An asparagine at the start of a strand marks the middle of this site, with a helix on one side and loops and the protein's N-terminus nearby. The target is a sunflower protein of the heavy metal-associated domain superfamily, and the binder is an antibody Fv.

Target: MLQKKIVINIQTNCEKCRTEAMKAAAKALGVNSVEVQGEDKKRMVVIGEGVDAAALTKLVRKKIKNASLEMVQQL

Starting binder: VH: QVQLQQSDAELVKPGASVKISCKASGYTSTSYFMHWAKQKPEQGLEWIGYIIYFIGMAKYNEKFKGKATLTADKSSSTAYMQLNSLTSEDSAVYFCKRAGQQHWGQGTTLTVSS VL: DIQMTQSPASLSVSVGETVTITCRASENIGNYLAWYQQKQGKSPQLLVYAASNLADGVPSRFSGSGSGTQYSLKINSLQSEDFGSYYCQHSYSSSRTFGGGTRLEIK

Folding the sequences together gives this model.
């Protein structure tokens, strides 16, 4: 199956904000997986099918204003 | 390869509760959502909901709110579905399915009998 | 929630025939639609994802098509192993509603 890996930088120390951002990302179309990676927990990793990375990033920004798209990788 | 192993068939009395398990093996499964579905012998597939392992949050089909409770234990890579206030209408095969994967669990048959 | 109306509910056909199964969504689902095959006593198996993409190992006699609210699964030159039940499922929004299913039986 055709899946994409999308990495969004989330520069926050607020754990509640990270959780709310993950909840928002989980509702985006085509998303199958959401997690936070890194020792600093500042990278959100989303895997899905047909996910619009720009739209996803905008959804995440509603919870974490400085969120930015880092990478999109076809798996 | 991810494999999904569901708990054994259950025979229970009306009014009881049951907890069906779905254990993922082979890979890290805490980031992928786990879906659940119901199938009565004479009916088709019904989507129950999914659990987002990483944050422990579930989303439900409205029909199953109050009937089903979805949880997960990340340390054991196991998702759970509890069914409450059982009636004969709950007798079915229940499946788990990992999001983005082709394979389903083998199914757990629940029989609710007086 | 988005309603999925699948038709026909059952179909009796012979090997070698061409079959079309349809699903209608109550609103535009943007090609977020999958088709599953389920043989009696087995778990469902993915056939088509994103409306038209064949899953790995699915024979080319299967094809998915459609957009918006109307989607179809076509089986060309039906084989004996194709008998069973078929379900569509959308993945648009937070719900994941299945169609009511189509039982495909040997004539």

Every structure and outcome here is computed, with nothing measured at the bench. H: and L: mark the binder's heavy and light chains, each numbered sequentially, and unprefixed residues belong to the target. Each candidate is built on the reference, the best design so far.

## Candidate 1: H:Y32L

The binder bearing H:Y32L is predicted to stick far worse than the reference. In CDR-H1, H:Tyr32 lies against Asn32, Ser33 and Ile47. Leucine yields no reliable pose, suggesting that this strand surface needs the broad ring.

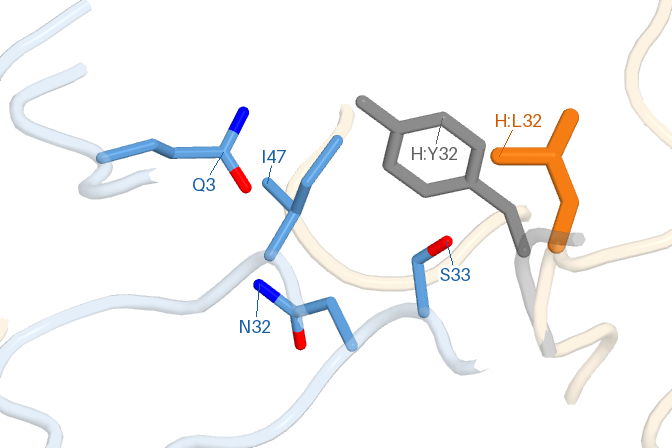
H:Y32L overlaid on the reference pose near Asn32, Ser33 and Ile47, with the old side chain gray, the new one orange and target residues blue. Throughout, dashed lines are the polar contacts of just the one model drawn; the text follows the consensus of the predictions, so the two can differ.

## Candidate 2: H:Q102W

My guess from the model is that H:Q102W weakens binding. The CDR-H3 glutamine only grazes Met1, whereas tryptophan rests against it. But L:Leu46 loses Met1 and L:Tyr32 loses Leu29, so the bulk may unsettle existing contacts, despite new ones elsewhere.

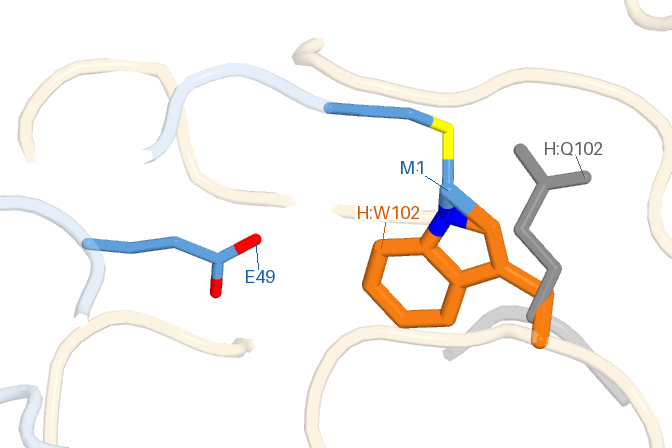
H:Q102W with Met1 and Glu49.

## Candidate 3: H:Y32Q, H:F54A, L:Y32V

Looking at H:Y32Q, H:F54A and L:Y32V, the predicted binding verdict is strongly unfavorable. Three rings go at once: H:Tyr32 from the strand, H:Phe54 from Met22, Glu35 and Val36, and L:Tyr32 from Leu29 and Gly30. No dependable pose emerges, and their effects cannot be separated.

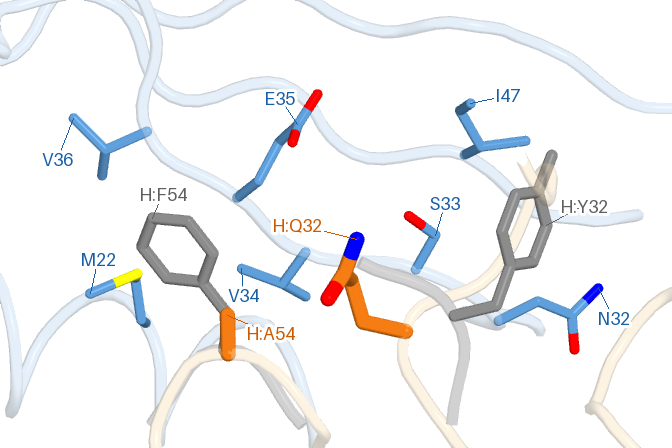
H:Y32Q and H:F54A overlaid on the reference pose, with Met22, Asn32 through Val36, and Ile47.

## Candidate 4: L:Y92F

The binder bearing L:Y92F is expected to stick about as well as the reference. Either ring at this CDR-L3 position meets Leu29, so the hydroxyl seems dispensable. Tyrosine stays.

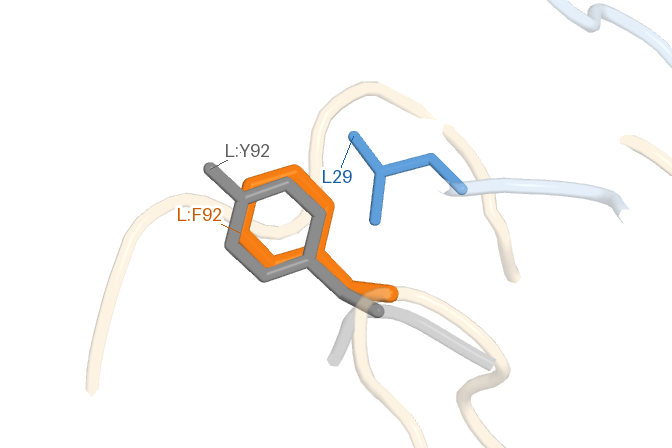
L:Y92F beside Leu29.

## Candidate 5: H:G56D, H:A99T, L:S93G

My guess is that H:G56D, H:A99T and L:S93G together greatly weaken predicted binding. H:56 has no lasting target contact either way, and L:93 still only brushes Leu29. H:Ala99 fits against Asn32, but threonine scarcely reaches it, and H:Phe33 loses its backbone hydrogen bond there. The branched side chain may disturb this spot, though it is not tested alone.

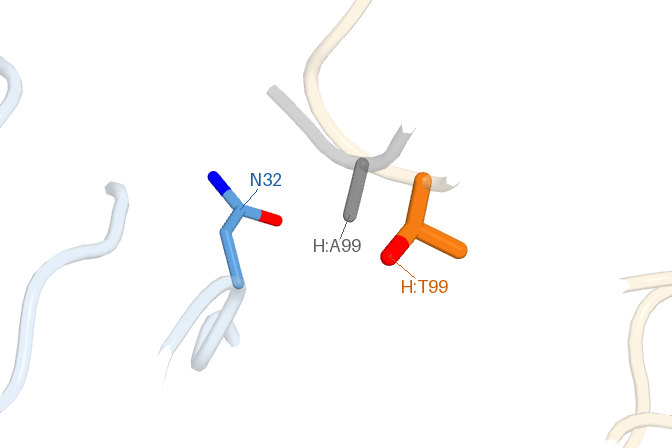
H:A99T beside Asn32.

## Candidate 6: H:S31N, H:G100P, L:Y49R

For H:S31N, H:G100P and L:Y49R, the computed verdict on binding is strongly unfavorable. H:Asn31 lacks the serine's hydrogen bonds to Ser33, H:Pro100 presses against Ser33 and Ile47, and L:Arg49 trades Met1 and Leu2 for Glu49. H:Phe33 again loses its bond to Asn32. A loosened hold on the strand is a plausible cause.

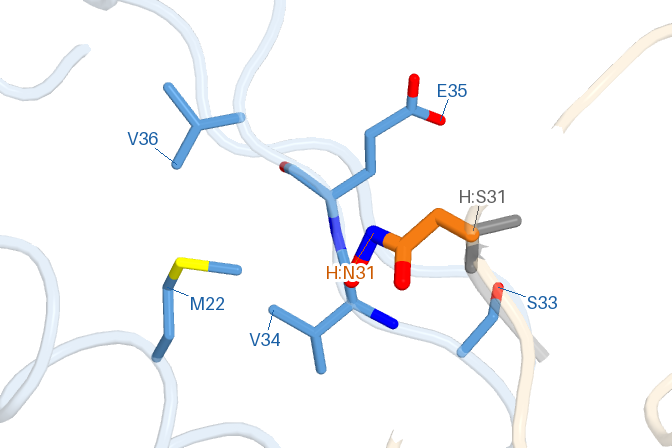
H:S31N with Met22 and Ser33 through Val36.

## Candidate 7: H:S31K, H:A99G, L:S93D

The binder bearing H:S31K, H:A99G and L:S93D is predicted to stick far worse than the reference. Lysine puts a long chain beside Ser33 and Val34, glycine removes the methyl that meets Asn32, and aspartate brings charge near Leu29. Without a trustworthy pose, any of them could be responsible.

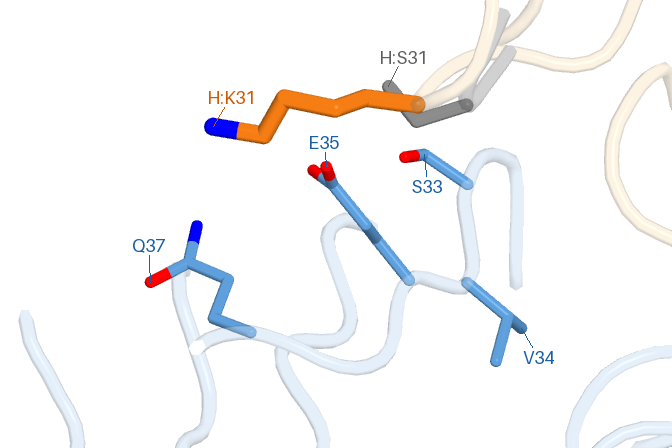
H:S31K with Ser33, Val34, Glu35 and Gln37.

## Candidate 8: H:S31A

My guess from the model is that H:S31A leaves binding about unchanged. Alanine gives up the hydrogen bonds to Ser33 but keeps the backbone pairing with Val34 and the contact with Glu35. The hydroxyl appears optional, and the reference stands.

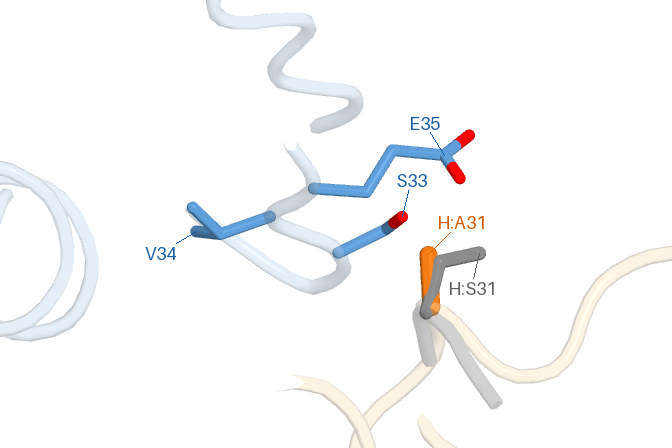
H:S31A with Ser33, Val34 and Glu35.

## Candidate 9: L:Y49S

Looking at L:Y49S, the predicted binding verdict is strongly favorable. The framework tyrosine lies against Met1 and hydrogen-bonds to the Leu2 backbone. Serine instead bonds to Glu49, while L:Ala50 gains contact with Glu49 and L:Asn53 both bonds to it and touches Leu2. Removing the ring probably lets CDR-L2 close in. This becomes the reference.

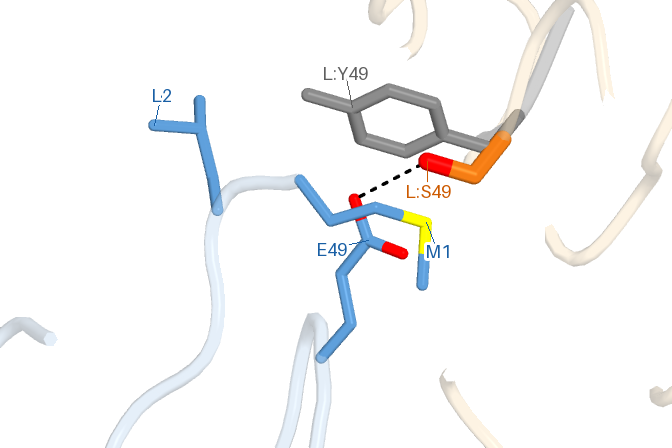
L:Y49S with Met1, Leu2 and Glu49.

## Candidate 10: H:F33T

The binder bearing H:F33T is expected to stick far worse than the reference. H:Phe33 sits between helix and strand, touching Ala26 and Val31 through Val34. Threonine is presumably too small to fill that space, and the model finds no convincing pose.

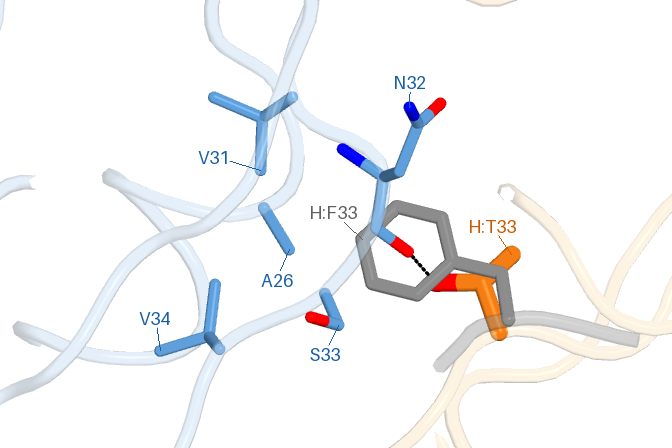
H:F33T with Ala26 and Val31 through Val34.

## Candidate 11: L:D56V

My guess is that L:D56V makes little difference to predicted binding. The CDR-L2 aspartate just skims Met1, and valine makes no consistent contact, as befits a peripheral position. Aspartate stays.

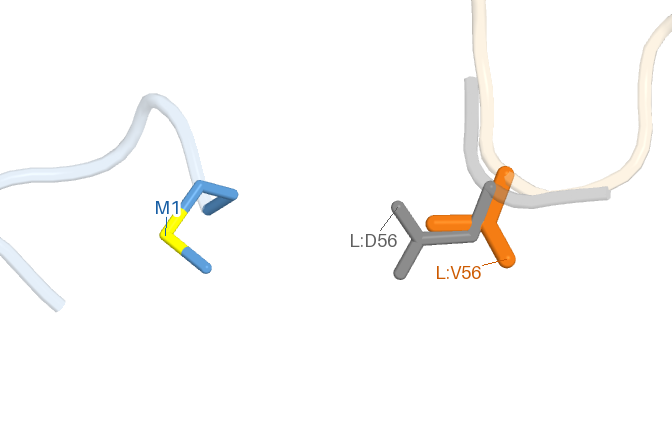
L:D56V near Met1.

## Candidate 12: L:Y32L

For L:Y32L, the computed binding verdict is unfavorable. The CDR-L1 tyrosine covers Leu29 and Gly30 and hydrogen-bonds to the Gly50 backbone. Leucine cannot make that bond and meets Glu49 instead, which L:Ser49 and L:Ala50 release. New hydrogen bonds from CDR-L3 apparently do not compensate.

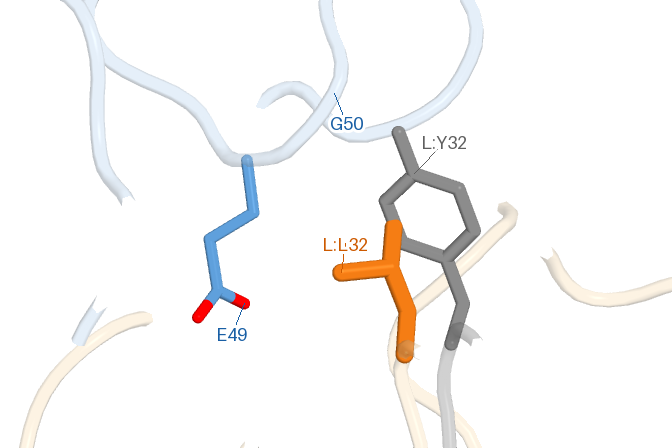
L:Y32L with Glu49 and Gly50, the earlier binder overlaid on the new pose.

## Candidate 13: H:S31G, H:F54Y, L:S94E

The binder bearing H:S31G, H:F54Y and L:S94E is predicted to stick better than the reference. H:Gly31 hydrogen-bonds through its backbone to Ser33, Val34 and Glu35. H:Tyr54 keeps the phenylalanine's contacts and adds a bond to the Val36 backbone. L:Glu94 reaches the oppositely charged Lys27, where serine had no stable contact. Any could contribute, and all three enter the reference.

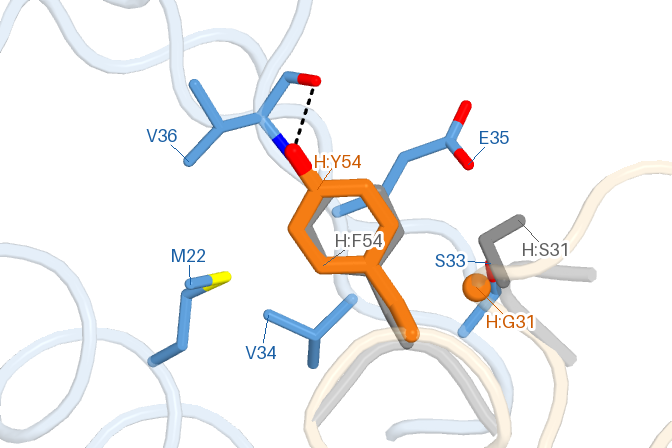
H:S31G and H:F54Y with Met22 and Ser33 through Val36.

## Candidate 14: H:I52N

My guess from the model is that H:I52N weakens binding. The CDR-H2 isoleucine lightly touches Ala26 and Val34, while asparagine holds neither. H:Phe33 loses Val31 and Ser33, and H:Tyr54 its packing against Val36, so isoleucine may brace these rings.

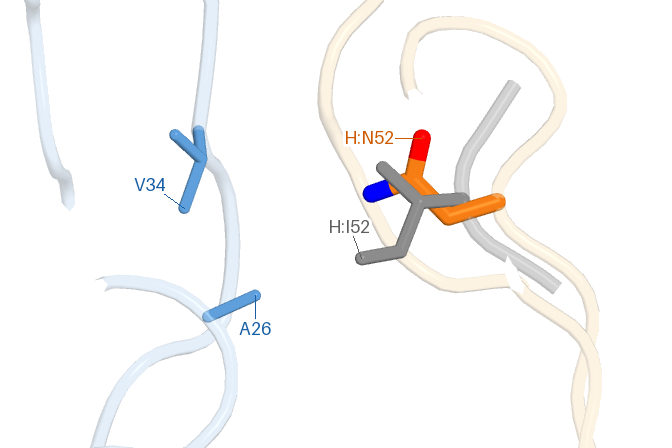
H:I52N with Ala26 and Val34.

## Candidate 15: H:Y53L

Looking at H:Y53L, the predicted binding verdict is favorable. Neither side chain at this CDR-H2 position keeps a contact with the target, so contacts do not explain the gain. Leucine joins the reference.

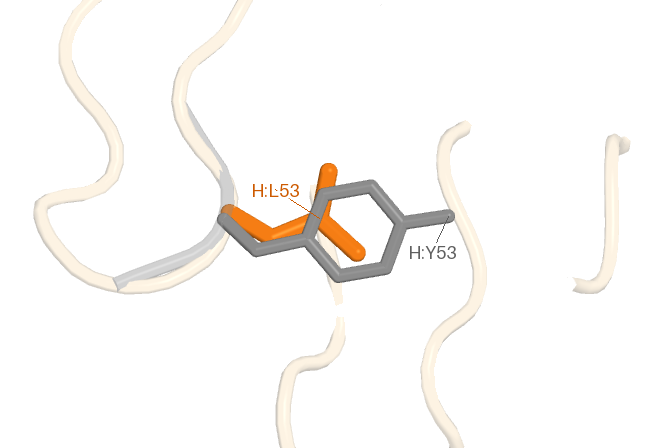
H:Y53L, with no target residue close enough to draw.

## Candidate 16: H:F33W

The binder bearing H:F33W is expected to stick far worse than the reference. Tryptophan keeps Ala26, Val31 and Asn32 but loses Ser33, and L:Glu94 leaves Lys27. These modest shifts only partly explain the drop. Together with the threonine result, they suggest a space sized for phenylalanine.

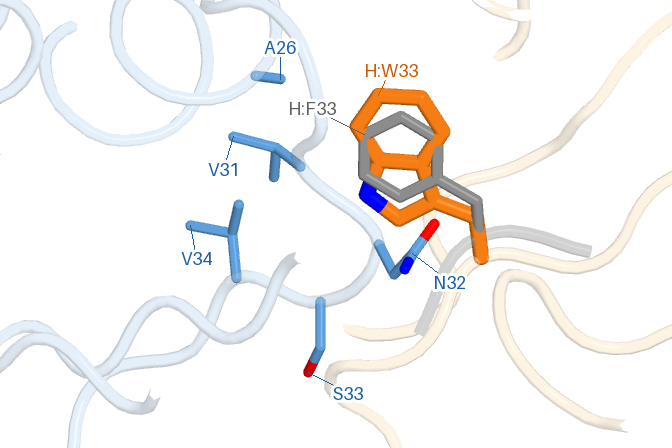
H:F33W with Ala26 and Val31 through Val34.

## Candidate 17: H:G31Q, L:Y32Q, L:S49E

My guess is that H:G31Q, L:Y32Q and L:S49E together greatly weaken predicted binding. H:Gln31 keeps the Val34 pairing but drops the bonds to Ser33 and Glu35. L:Gln32 leaves Leu29, Gly30 and Gly50 for Glu49. L:Glu49 replaces a hydrogen bond with a negative charge beside the target's Glu49, a likely repulsion. The loss cannot be assigned to one substitution.

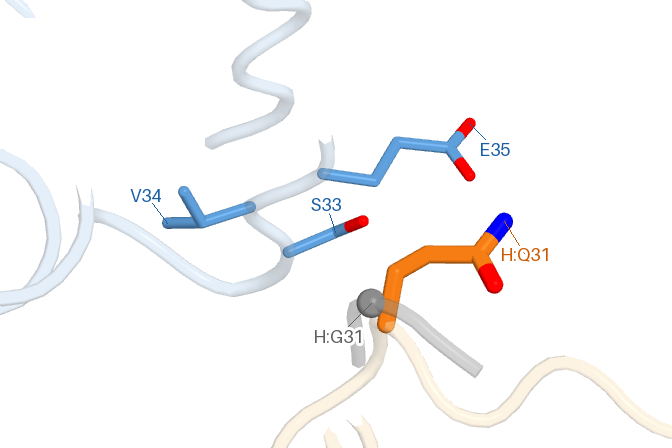
H:G31Q with Ser33, Val34 and Glu35.

## What the target wants

The best design is candidate 15, carrying H:S31G, H:Y53L, H:F54Y, L:Y49S and L:S94E. It has a confidently modelled interface and is predicted to bind far better than the start.

Final binder: VH: QVQLQQSDAELVKPGASVKISCKASGYTSTGYFMHWAKQKPEQGLEWIGYIILYIGMAKYNEKFKGKATLTADKSSSTAYMQLNSLTSEDSAVYFCKRAGQQHWGQGTTLTVSS VL: DIQMTQSPASLSVSVGETVTITCRASENIGNYLAWYQQKQGKSPQLLVSAASNLADGVPSRFSGSGSGTQYSLKINSLQSEDFGSYYCQHSYSESRTFGGGTRLEIK

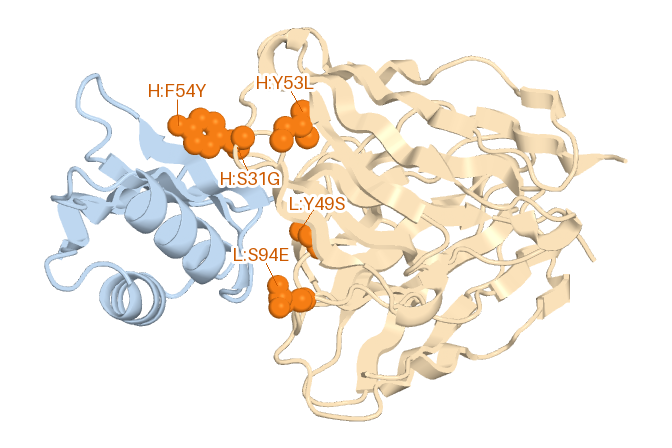
The final complex, with the target pale blue, the binder pale orange and side chains that differ from the start as orange spheres.

The predictions favor a CDR-H1 that pairs backbone to backbone with Asn32 and Val34, using a small residue at H:31, tyrosine at H:32 and phenylalanine at H:33. Nearby, they favor hydrophobic isoleucine at H:52 and leucine over tyrosine at H:53. Tyrosine at H:54, against Met22 and Val36, and glutamate at L:94, near Lys27, look suitable but are supported only as part of a group.

On the light chain, the predictions favor tyrosine at L:32 across the target's loops and a small hydrogen-bonding serine at L:49 facing Glu49. Either tyrosine or phenylalanine at L:92 can cover Leu29.

They argue against replacing the ring at H:32 or L:32 with leucine, resizing H:Phe33, or putting tryptophan at H:102. Larger residues at H:31, departures from H:Ala99 and an acid beside Glu49 also look risky, though these appear only in combinations.